The target was RNA polymerase sigma-D factor from Clostridium.

Target sequence: MTLKEKDKLKEEVVKKYIPLVKYIASRVIIGKTKYVEYEDLVGYGMVGLMDALEKFDESKGMKFSSYASIRIKGSMIDELRKNSPISKGAMDKLNK

Starting antibody Fv: VH: DVQLQESGPGLVKPSQSLSLTCTVTGYSITNVGFLNWIRQFPGNKLEWMGYIFKYGLTFYNPSLKSRISITRDTSKNQFFLQLNSVTTEDTATYYCAIKIRISHYWGQGTLVTVSA VL: DIVLTQSPTIMSVSPGEKVTLTCSASSSVSHNRIYWYQQKPGSSPKVWIYSTSNLASGVPARFSGSGSGTSYSLTISSMEAEDAASYFCLQPIFLQPTFGGGTKLELK

Predicted starting complex, target first:
Amino acid sequence: MTLKEKDKLKEEVVKKYIPLVKYIASRVIIGKTKYVEYEDLVGYGMVGLMDALEKFDESKGMKFSSYASIRIKGSMIDELRKNSPISKGAMDKLNK
Amino acid sequence: DVQLQESGPGLVKPSQSLSLTCTVTGYSITNVGFLNWIRQFPGNKLEWMGYIFKYGLTFYNPSLKSRISITRDTSKNQFFLQLNSVTTEDTATYYCAIKIRISHYWGQGTLVTVSA
Amino acid sequence: DIVLTQSPTIMSVSPGEKVTLTCSASSSVSHNRIYWYQQKPGSSPKVWIYSTSNLASGVPARFSGSGSGTSYSLTISSMEAEDAASYFCLQPIFLQPTFGGGTKLELK
């Protein structure tokens, strides 16, 4: 499999899970529109999805969609903390 | 400060390919951000052409899908537009742009004329 | 695909007048809120309002944005000479951003 074919397959899998990223972004954005935009969260979630694709271990018995959801949301929250004027503790409360 | 500069030929003949470079300073294109190409036609209409995202993922305007390619070179901090099989209707000012959160950064634009 | 329609294409107003620019979407934009760009001749577009109602940095308080569903507007409470420009709405959907056709706002 060439690098071009591998990238094409990666793109196809990512596009399949974009609706999941968007859904999680729509949940995370509630109450935060002053600090972040929906499109930013989608971008942050795409990073989490790519990390999930690289790290997913089927032998642990978790479905990929469940694992990816954790990674996607985690990535959104982590990126919000890096650039937030709100403290980590306050941000954690907002995200619960 | 984030700055973008478009470069490439200002004149392209019909049926040939249009190739442009966006050179970015003040921001690493390996970071989370949307690296866009947008064009503005005579008469001021704006058209989003596509973007390249982290990991090299590309998303294109369906009207251009068969003709457009967006790539990047992270070692040079540049990203590129190629538009194949151009016609006079592709004459426009071409902008590169980066979206980082609520901040949008645009180049100054470069006019590309498609003419025999 | 969401089509954004801006009418009229040209609007002439006197200094001090209230201005309302409209942007109509062919379908609802509830998650992907509308942006407004300002563009002056010879310059690239600049984000003016993001997520329907948030003013970009440096935008005068006389500007406001509102709307929901398929109907959005940019309002200037009192027209100033420096506000003469073209204004574009944008729906910034992750996969396929689209622009409105623009309204050129002129000073009488």
């Amino acid at each position: 499999m060439t690098l071009k074919e591998k990238d094409k397959l990666k793109e196809e899998v990512v596009k399949k899970y974009i609706p999941l990223v968007k859904y999680i972004a729509s949940r995370v954005i509630i109450g935060k529109t002053k600090y972040v935009e929906y499109e930013d969260l989608v971008g942050y979630g795409m990073v989490g999805l790519m990390d999930a694709l690289e790290k997913f271990d089927e032998s642990k018995g978790m479905k990929f969609s469940s694992y990816a959801s954790i990674r996607i949301k985690g990535s959104m929250i982590d990126e919000l903390r890096k650039n937030s004027p709100i403290s980590k503790g306050a941000m954690d409360k907002l995200n619960k | 400060d984030v700055q973008l500069q478009e470069s490439g030929p200002g004149l392209v003949k019909p049926s040939q390919s249009l190739s442009l470079t966006c050179t970015v300073t003040g921001y690493s294109i390996t970071n989370v951000g949307f690296l866009n190409w947008i064009r503005q036609f005579p008469g001021n209409k704006l058209e989003w052409m596509g973007y390249i995202f982290k990991y090299g993922l590309t998303f294109y305007n369906p009207s251009l899908k068969s003709r457009i390619s967006i790539t990047r070179d992270t070692s040079k901090n540049q990203f590129f537009l190629q538009l194949n099989s151009v016609t006079t209707e592709d004459t426009a000012t071409y902008y590169c742009a980066i979206k980082i959160r609520i901040s949008h950064y645009w180049g100054q634009g470069t006019l590309v004329t498609v003419s025999a | 695909d969401i089509v954004l329609t801006q009418s009229p294409t040209i609007m002439s107003v006197s200094p001090g007048e209230k201005v309302t620019l409209t942007c109509s979407a062919s379908s609802s934009v509830s998650h992907n809120r509308i942006y407004w760009y300002q563009q002056k001749p010879g310059s690239s577009p600049k984000v003016w309002i993001y997520s329907t109602s948030n003013l970009a940095s440096g935008v005068p308080a006389r500007f406001s944005g509102s709307g929901s569903g398929t109907s959005y507007s940019l309002t200037i409470s009192s027209m100033e000479a420096e506000d003469a420009a073209s204004y574009f709405c944008l729906q910034p959907i992750f996969l396929q951003p689209t622009f409105g056709g623009g309204t050129k706002l002129e000073l009488k």

All structures and binding effects described here were inferred by computation, not observed.

The first trial replaced G with L at heavy position 33 and I with L at heavy position 102, numbering sequentially along each chain. Heavy G33, in CDR-H1, had no steady contact, while heavy I102, in CDR-H3, lay against target E37. The variant was predicted to bind better and became the baseline. Heavy L33 met target D40, G43 and Y44, taking over Y44 from heavy V32, and heavy L102 added target V36. Both leucines plausibly filled space, though this trial did not separate their effects.

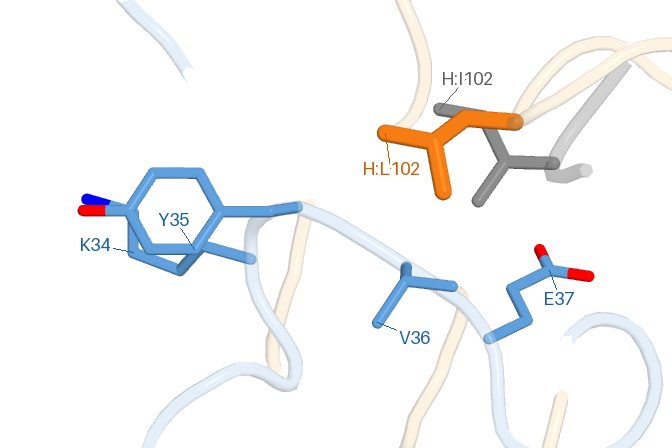
I to L at heavy position 102, with the old side chain gray, the new one orange and target K34, Y35, V36 and E37 blue. These views use one predicted model apiece and draw its polar contacts as dashes; the text counts only contacts that most of the models share.

Trial 2 tested Y to P at light position 35, in CDR-L1, where tyrosine hydrogen-bonded to target E37. The prediction was a roughly neutral change, so the baseline stood. Proline only grazed E37, but light Y50 moved against it and heavy K99 gained a salt bridge to target E39, perhaps compensating.

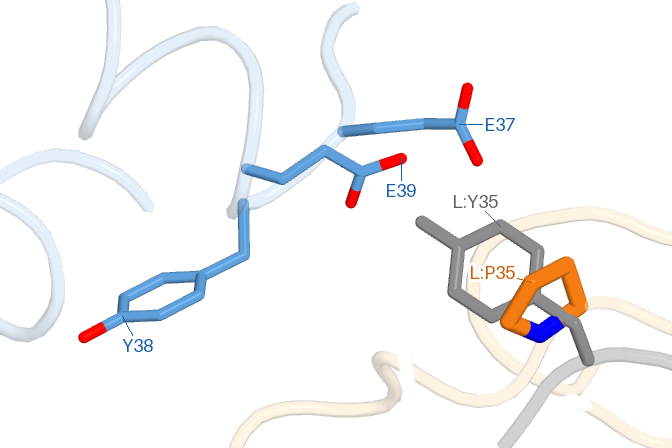
Y to P at light position 35, beside target E37, Y38 and E39.

Trial 3 tested K to R at heavy position 99, in CDR-H3, where lysine formed salt bridges with target E37 and D40. The replacement was predicted to favor complex formation and was carried forward. Arginine kept those bridges, while heavy H104 reached target E37 and light R33 paired with target E39. Its broad guanidinium group may have suited the acidic patch better.

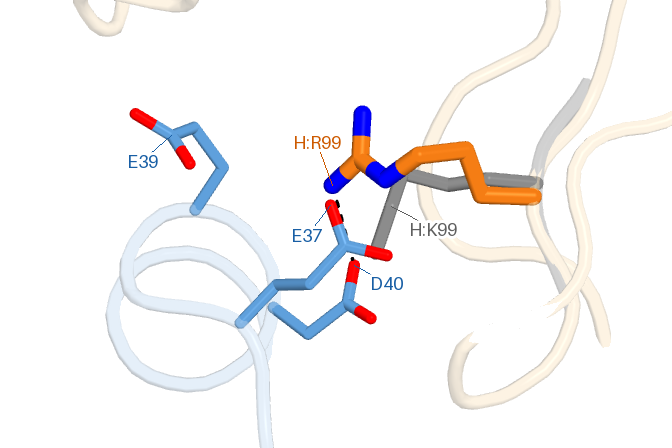
K to R at heavy position 99, beside target E37, E39 and D40.

Trial 4 altered CDR-H2 by Y to N at heavy position 55 and L to N at heavy position 57. The tyrosine had covered target V47 and M50, and the leucine target E11 and V14. The predicted outcome was a large loss of affinity, and both replacements were dropped. The asparagines scarcely reached the target, suggesting that short polar groups served this largely nonpolar helical surface poorly.

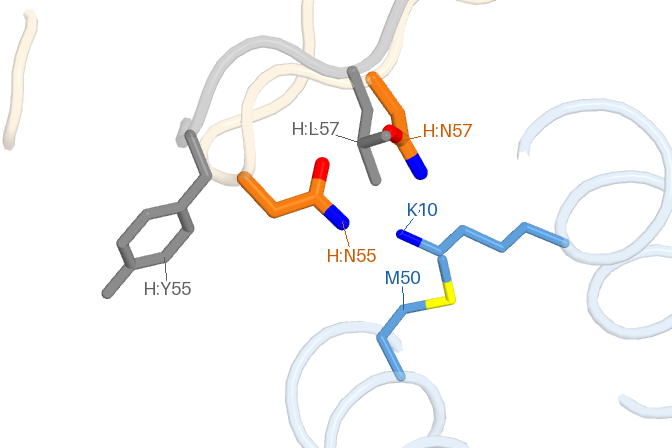
Y to N at heavy position 55 and L to N at heavy position 57, near target K10 and M50, with the old binder laid onto the new pose.

Trial 5 tested N to D at light position 32, a CDR-L1 site without steady contact. The variant ranked about equally with the baseline for predicted binding and was not kept. Aspartate found no partner either, and light R33 lost its bridge to target E39 at no apparent cost.

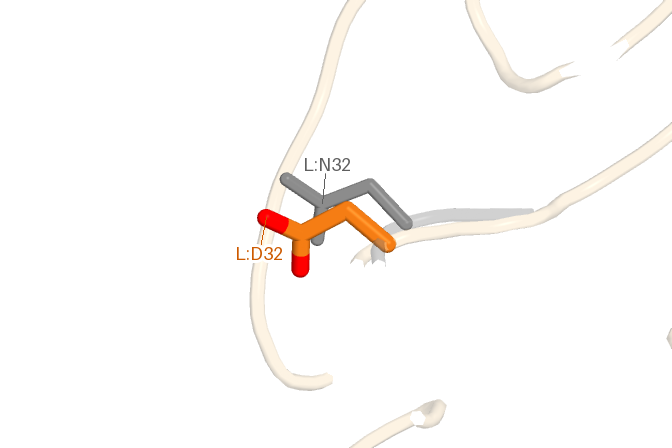
N to D at light position 32, with no target residue close enough to draw.

Trial 6 combined L to F at heavy position 33 with L to I at heavy position 102. The former leucine touched target D40, G43 and Y44, and the latter now touched the target loop at Y35, V36 and E37. So edited, the binder was expected to bind less strongly, and the leucines stayed. Phenylalanine lost D40 and isoleucine held only E37, so either could have contributed.

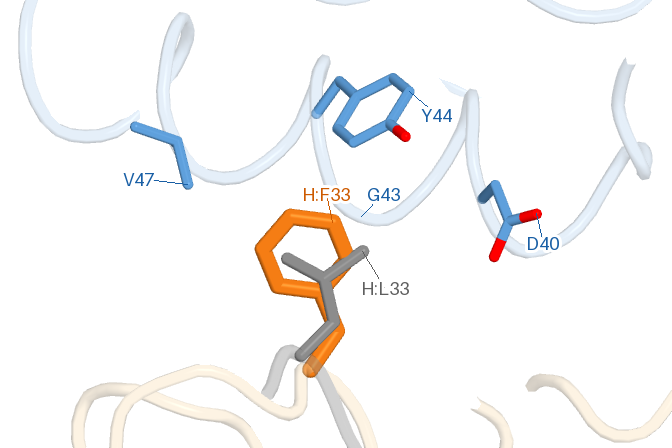
L to F at heavy position 33, beside target D40, G43, Y44 and V47.

Trial 7 isolated L to I at heavy position 102, against the same loop. This variant was predicted to bind worse and was dropped. Isoleucine merely brushed target K34 through E37. Branching nearer the backbone probably made the loop harder to reach in this baseline.

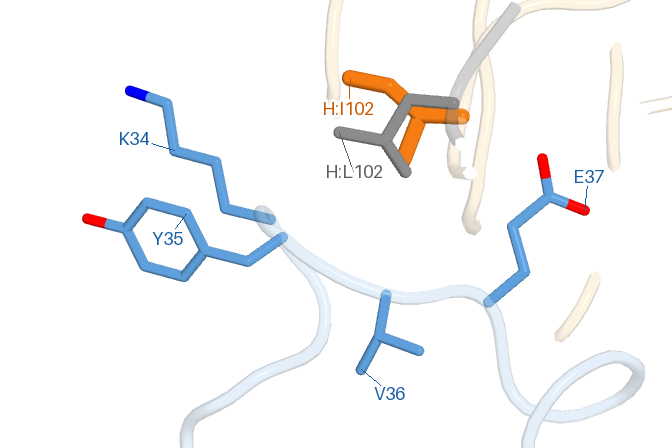
L to I at heavy position 102, beside target K34 through E37.

Trial 8 paired R to G at heavy position 99 with N to T at light position 54, in CDR-L2. The arginine had bridged target E37 and D40, and the asparagine had touched target K34. In the prediction this was a large setback, and neither was kept. Both sites lost steady contact, and heavy H104 left target E37. Removing positive charge from the acidic patch was a likely cause, though it was not isolated.

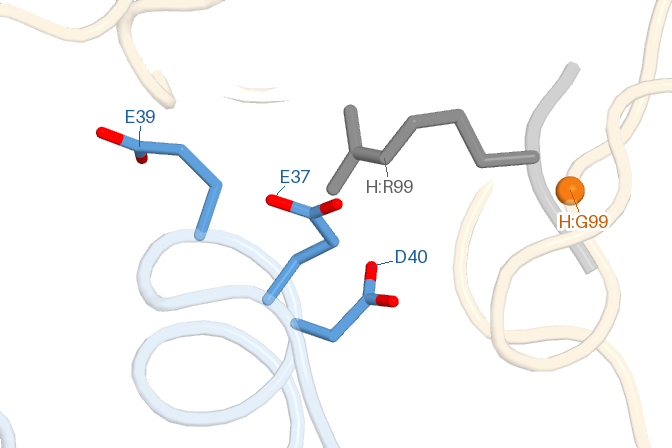
R to G at heavy position 99, near target E37, E39 and D40.

Trial 9 tested L to V at heavy position 102, where leucine lay along target Y35, V36 and E37. Relative to the baseline, valine was predicted to disfavor complex formation and was rejected. It only skimmed the loop, consistent with a shorter, beta-branched side chain having too little reach.

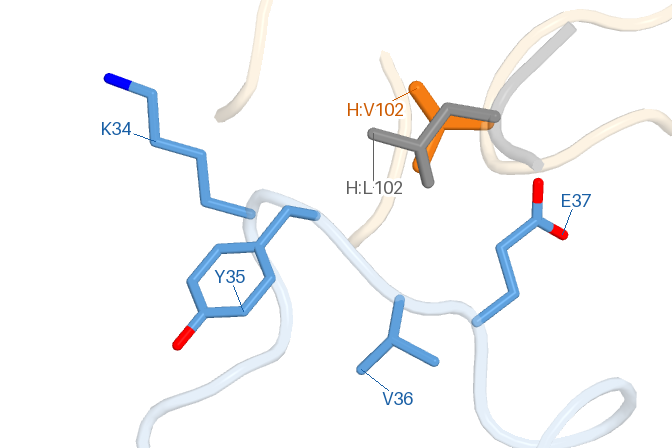
L to V at heavy position 102, beside target K34 through E37.

Trial 10 tested V to L at light position 29, a CDR-L1 residue with no steady target contact. The predicted outcome was essentially unchanged affinity, and the baseline stood. Leucine also stayed off the target, so its extra bulk presumably had nothing to offer.

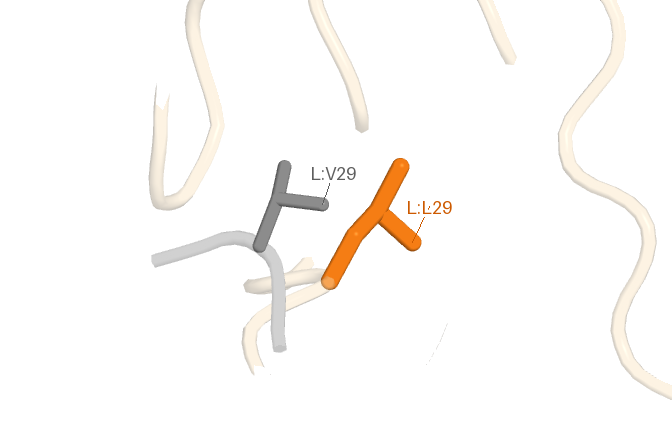
V to L at light position 29, with no target residue near enough to show.

Trial 11 combined F to L at heavy position 34 with F to E at light position 94. Heavy F34, in CDR-H1, had rested on target G43, and light F94, in CDR-L3, on target I18, K22, V42 and M46. The variant ranked far lower for predicted binding and was discarded. Leucine made no steady contact, and glutamate formed only a salt bridge with K22. That ion pair apparently could not repay the lost aromatic packing.

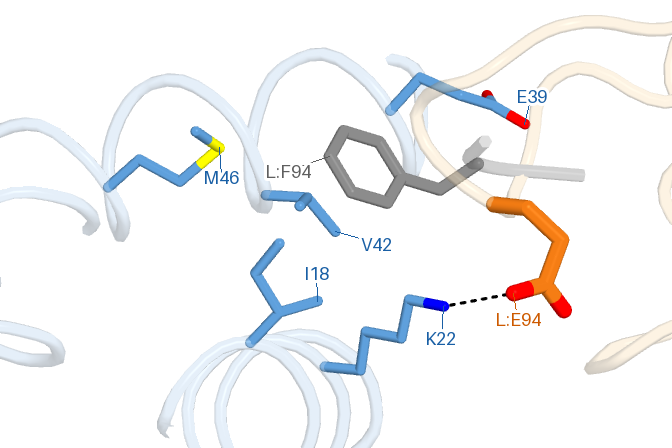
F to E at light position 94, among target I18, K22, E39, V42 and M46.

Trial 12 made the replacements F to L at heavy position 59, in CDR-H2, and R to G at heavy position 101, in CDR-H3. The phenylalanine had touched target K15, I18 and M46, and the arginine had hydrogen-bonded to target N83. This binder was expected to bind far less strongly and was set aside. Leucine lost steady contact, and glycine only grazed target E37 and D40. Shortening either side chain could have been responsible.

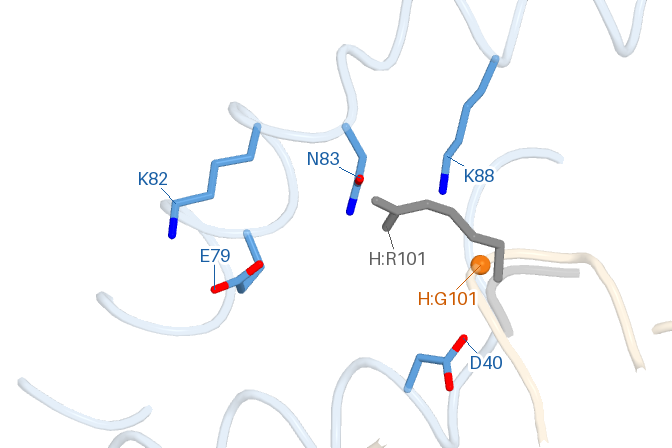
R to G at heavy position 101, near target D40, E79, K82, N83 and K88.

Trial 13 paired Y to L at heavy position 55 with I to N at light position 93, in CDR-L3. The tyrosine covered target V47 and M50, while the isoleucine hardly met target E39. The variant was predicted to bind better and became the baseline. Leucine kept V47 and M50, asparagine remained peripheral, and heavy L57 settled against target D7 and K10. Nonpolar contact at heavy 55 thus seemed not to require a ring, although neither replacement could be credited alone.

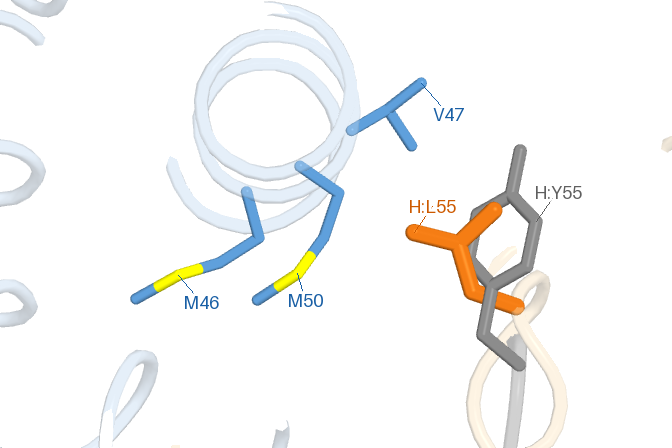
Y to L at heavy position 55, beside target M46, V47 and M50.

Trial 14 tested L to I at both heavy positions 57 and 102, which respectively touched target D7 and K10 and target Y35 through E37. The computed result was a roughly neutral change, and the baseline stood. Heavy I57 kept K10, heavy I102 this time kept the loop contacts, and light Y50 gained a hydrogen bond to the backbone of target K34. The cost of isoleucine at heavy 102 therefore appeared to depend on its surroundings.

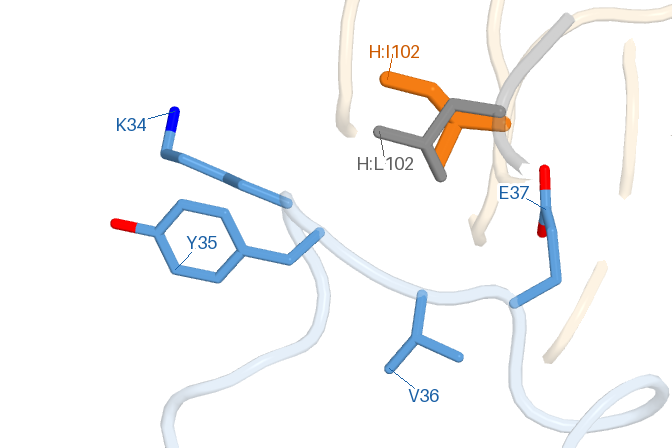
L to I at heavy position 102, with target K34, Y35, V36 and E37.

Trial 15 tested R to K at heavy position 101, which lay against target N83. The replacement was predicted to leave complex formation about the same and was not adopted. Lysine kept the contact, suggesting that either long, basic side chain would serve.

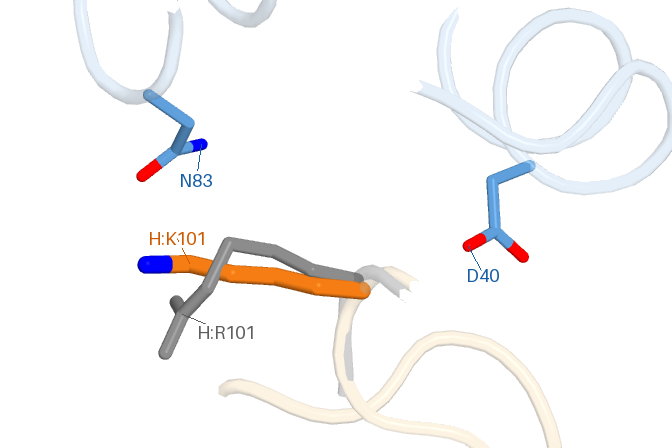
R to K at heavy position 101, beside target D40 and N83.

Trial 16 combined R to F at heavy position 99 with R to S at heavy position 101. The former arginine bridged target E37 and D40, and the latter touched target N83. The predicted outcome was a large loss of affinity, so both arginines stayed. Phenylalanine found no steady partner, while serine made a backbone hydrogen bond to D40. That bond was probably a poor substitute for positive charge and reach.

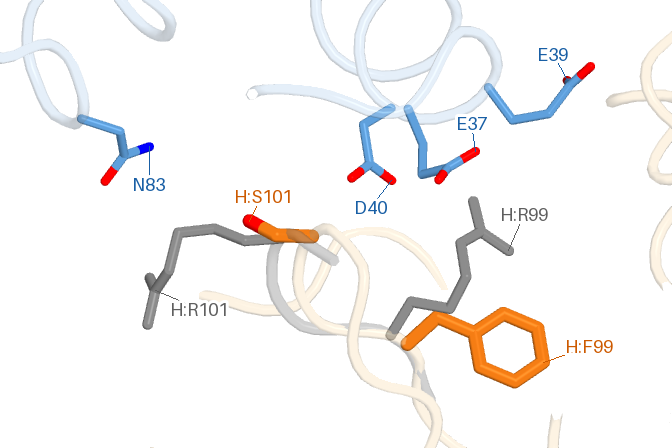
R to F at heavy position 99 and R to S at heavy position 101, near target E37, E39, D40 and N83.

Trial 17 brought together N to D at light position 32 and Y to P at light position 35. The asparagine had no steady contact, and the tyrosine hydrogen-bonded to target E37. The variant ranked higher for predicted binding and became the baseline. Aspartate now formed a salt bridge with target K22, and heavy K65 no longer sat near the like charge of target K15. Proline made no steady contact, and heavy R99 and L102 let go of target E37. Each replacement had been neutral alone, so proline may have helped position the aspartate, but the baseline had also changed since those trials.

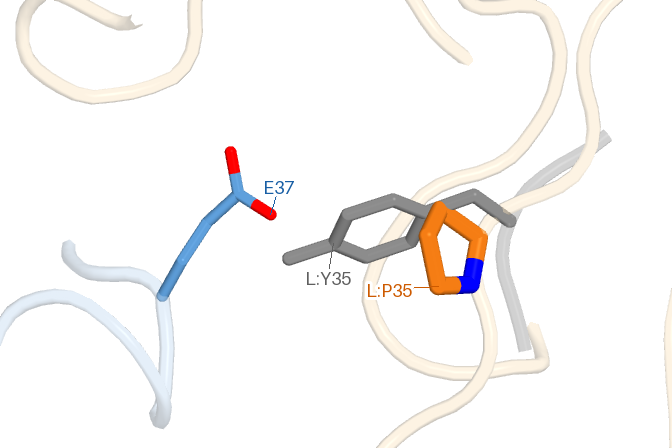
Y to P at light position 35, near target E37.

Trial 18 paired F to L at heavy position 53, in CDR-H2, with P to L at light position 92, in CDR-L3. The phenylalanine spanned target G43, M46 and V47, and the proline touched target E39. The edited binder was expected to bind far less strongly and was dropped. Heavy L53 held only M46, light L92 kept E39, and heavy L55 lost target M50. Losing the flat ring, the rigidity of proline, or both may have loosened the fit.

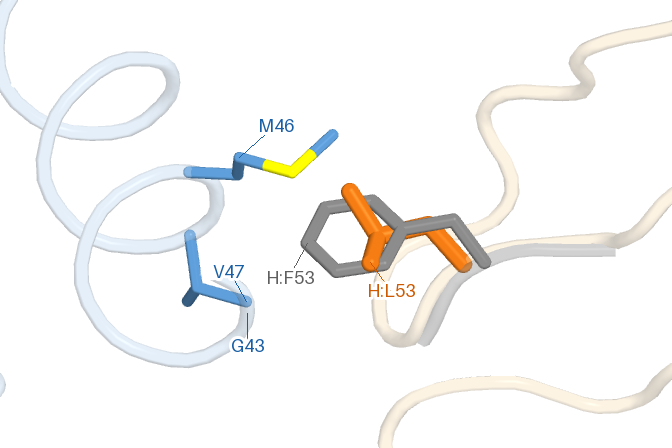
F to L at heavy position 53, beside target G43, M46 and V47.

The best design was the baseline from trial 17, which had a confidently modelled interface and was predicted to bind far better than the start. It carried heavy L33, L55, R99 and L102 with light D32, P35 and N93.

Final design: VH: DVQLQESGPGLVKPSQSLSLTCTVTGYSITNVLFLNWIRQFPGNKLEWMGYIFKLGLTFYNPSLKSRISITRDTSKNQFFLQLNSVTTEDTATYYCAIRIRLSHYWGQGTLVTVSA VL: DIVLTQSPTIMSVSPGEKVTLTCSASSSVSHDRIPWYQQKPGSSPKVWIYSTSNLASGVPARFSGSGSGTSYSLTISSMEAEDAASYFCLQPNFLQPTFGGGTKLELK

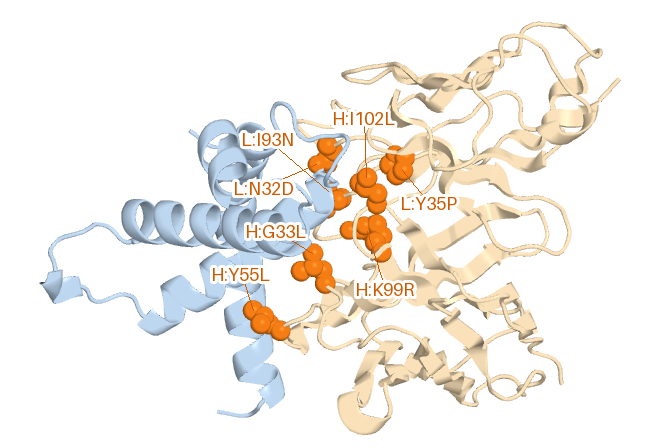
The final complex, with the target pale blue, the binder pale orange and side chains that differ from the start as orange spheres.

Overall, the predictions favored nonpolar cover for the target's helices: leucine at heavy 33 over target G43 and Y44, leucine at heavy 55 over target V47 and M50, and an aliphatic residue at heavy 57. They also favored retaining phenylalanine at heavy 34, 53 and 59 and light 94, and proline at light 92, although all these sites were tested only in paired replacements.

At the charged and loop sites, the predictions favored arginine at heavy 99 facing target D40, arginine or lysine at heavy 101 by target N83, and leucine as the most dependable fit at heavy 102 against target Y35 and V36. Aspartate at light 32, facing target K22, was favored in company with proline at light 35. The replacements to avoid were those that stripped positive charge from CDR-H3, shortened heavy 102, or traded broad hydrophobic contact for small polar groups or a lone salt bridge.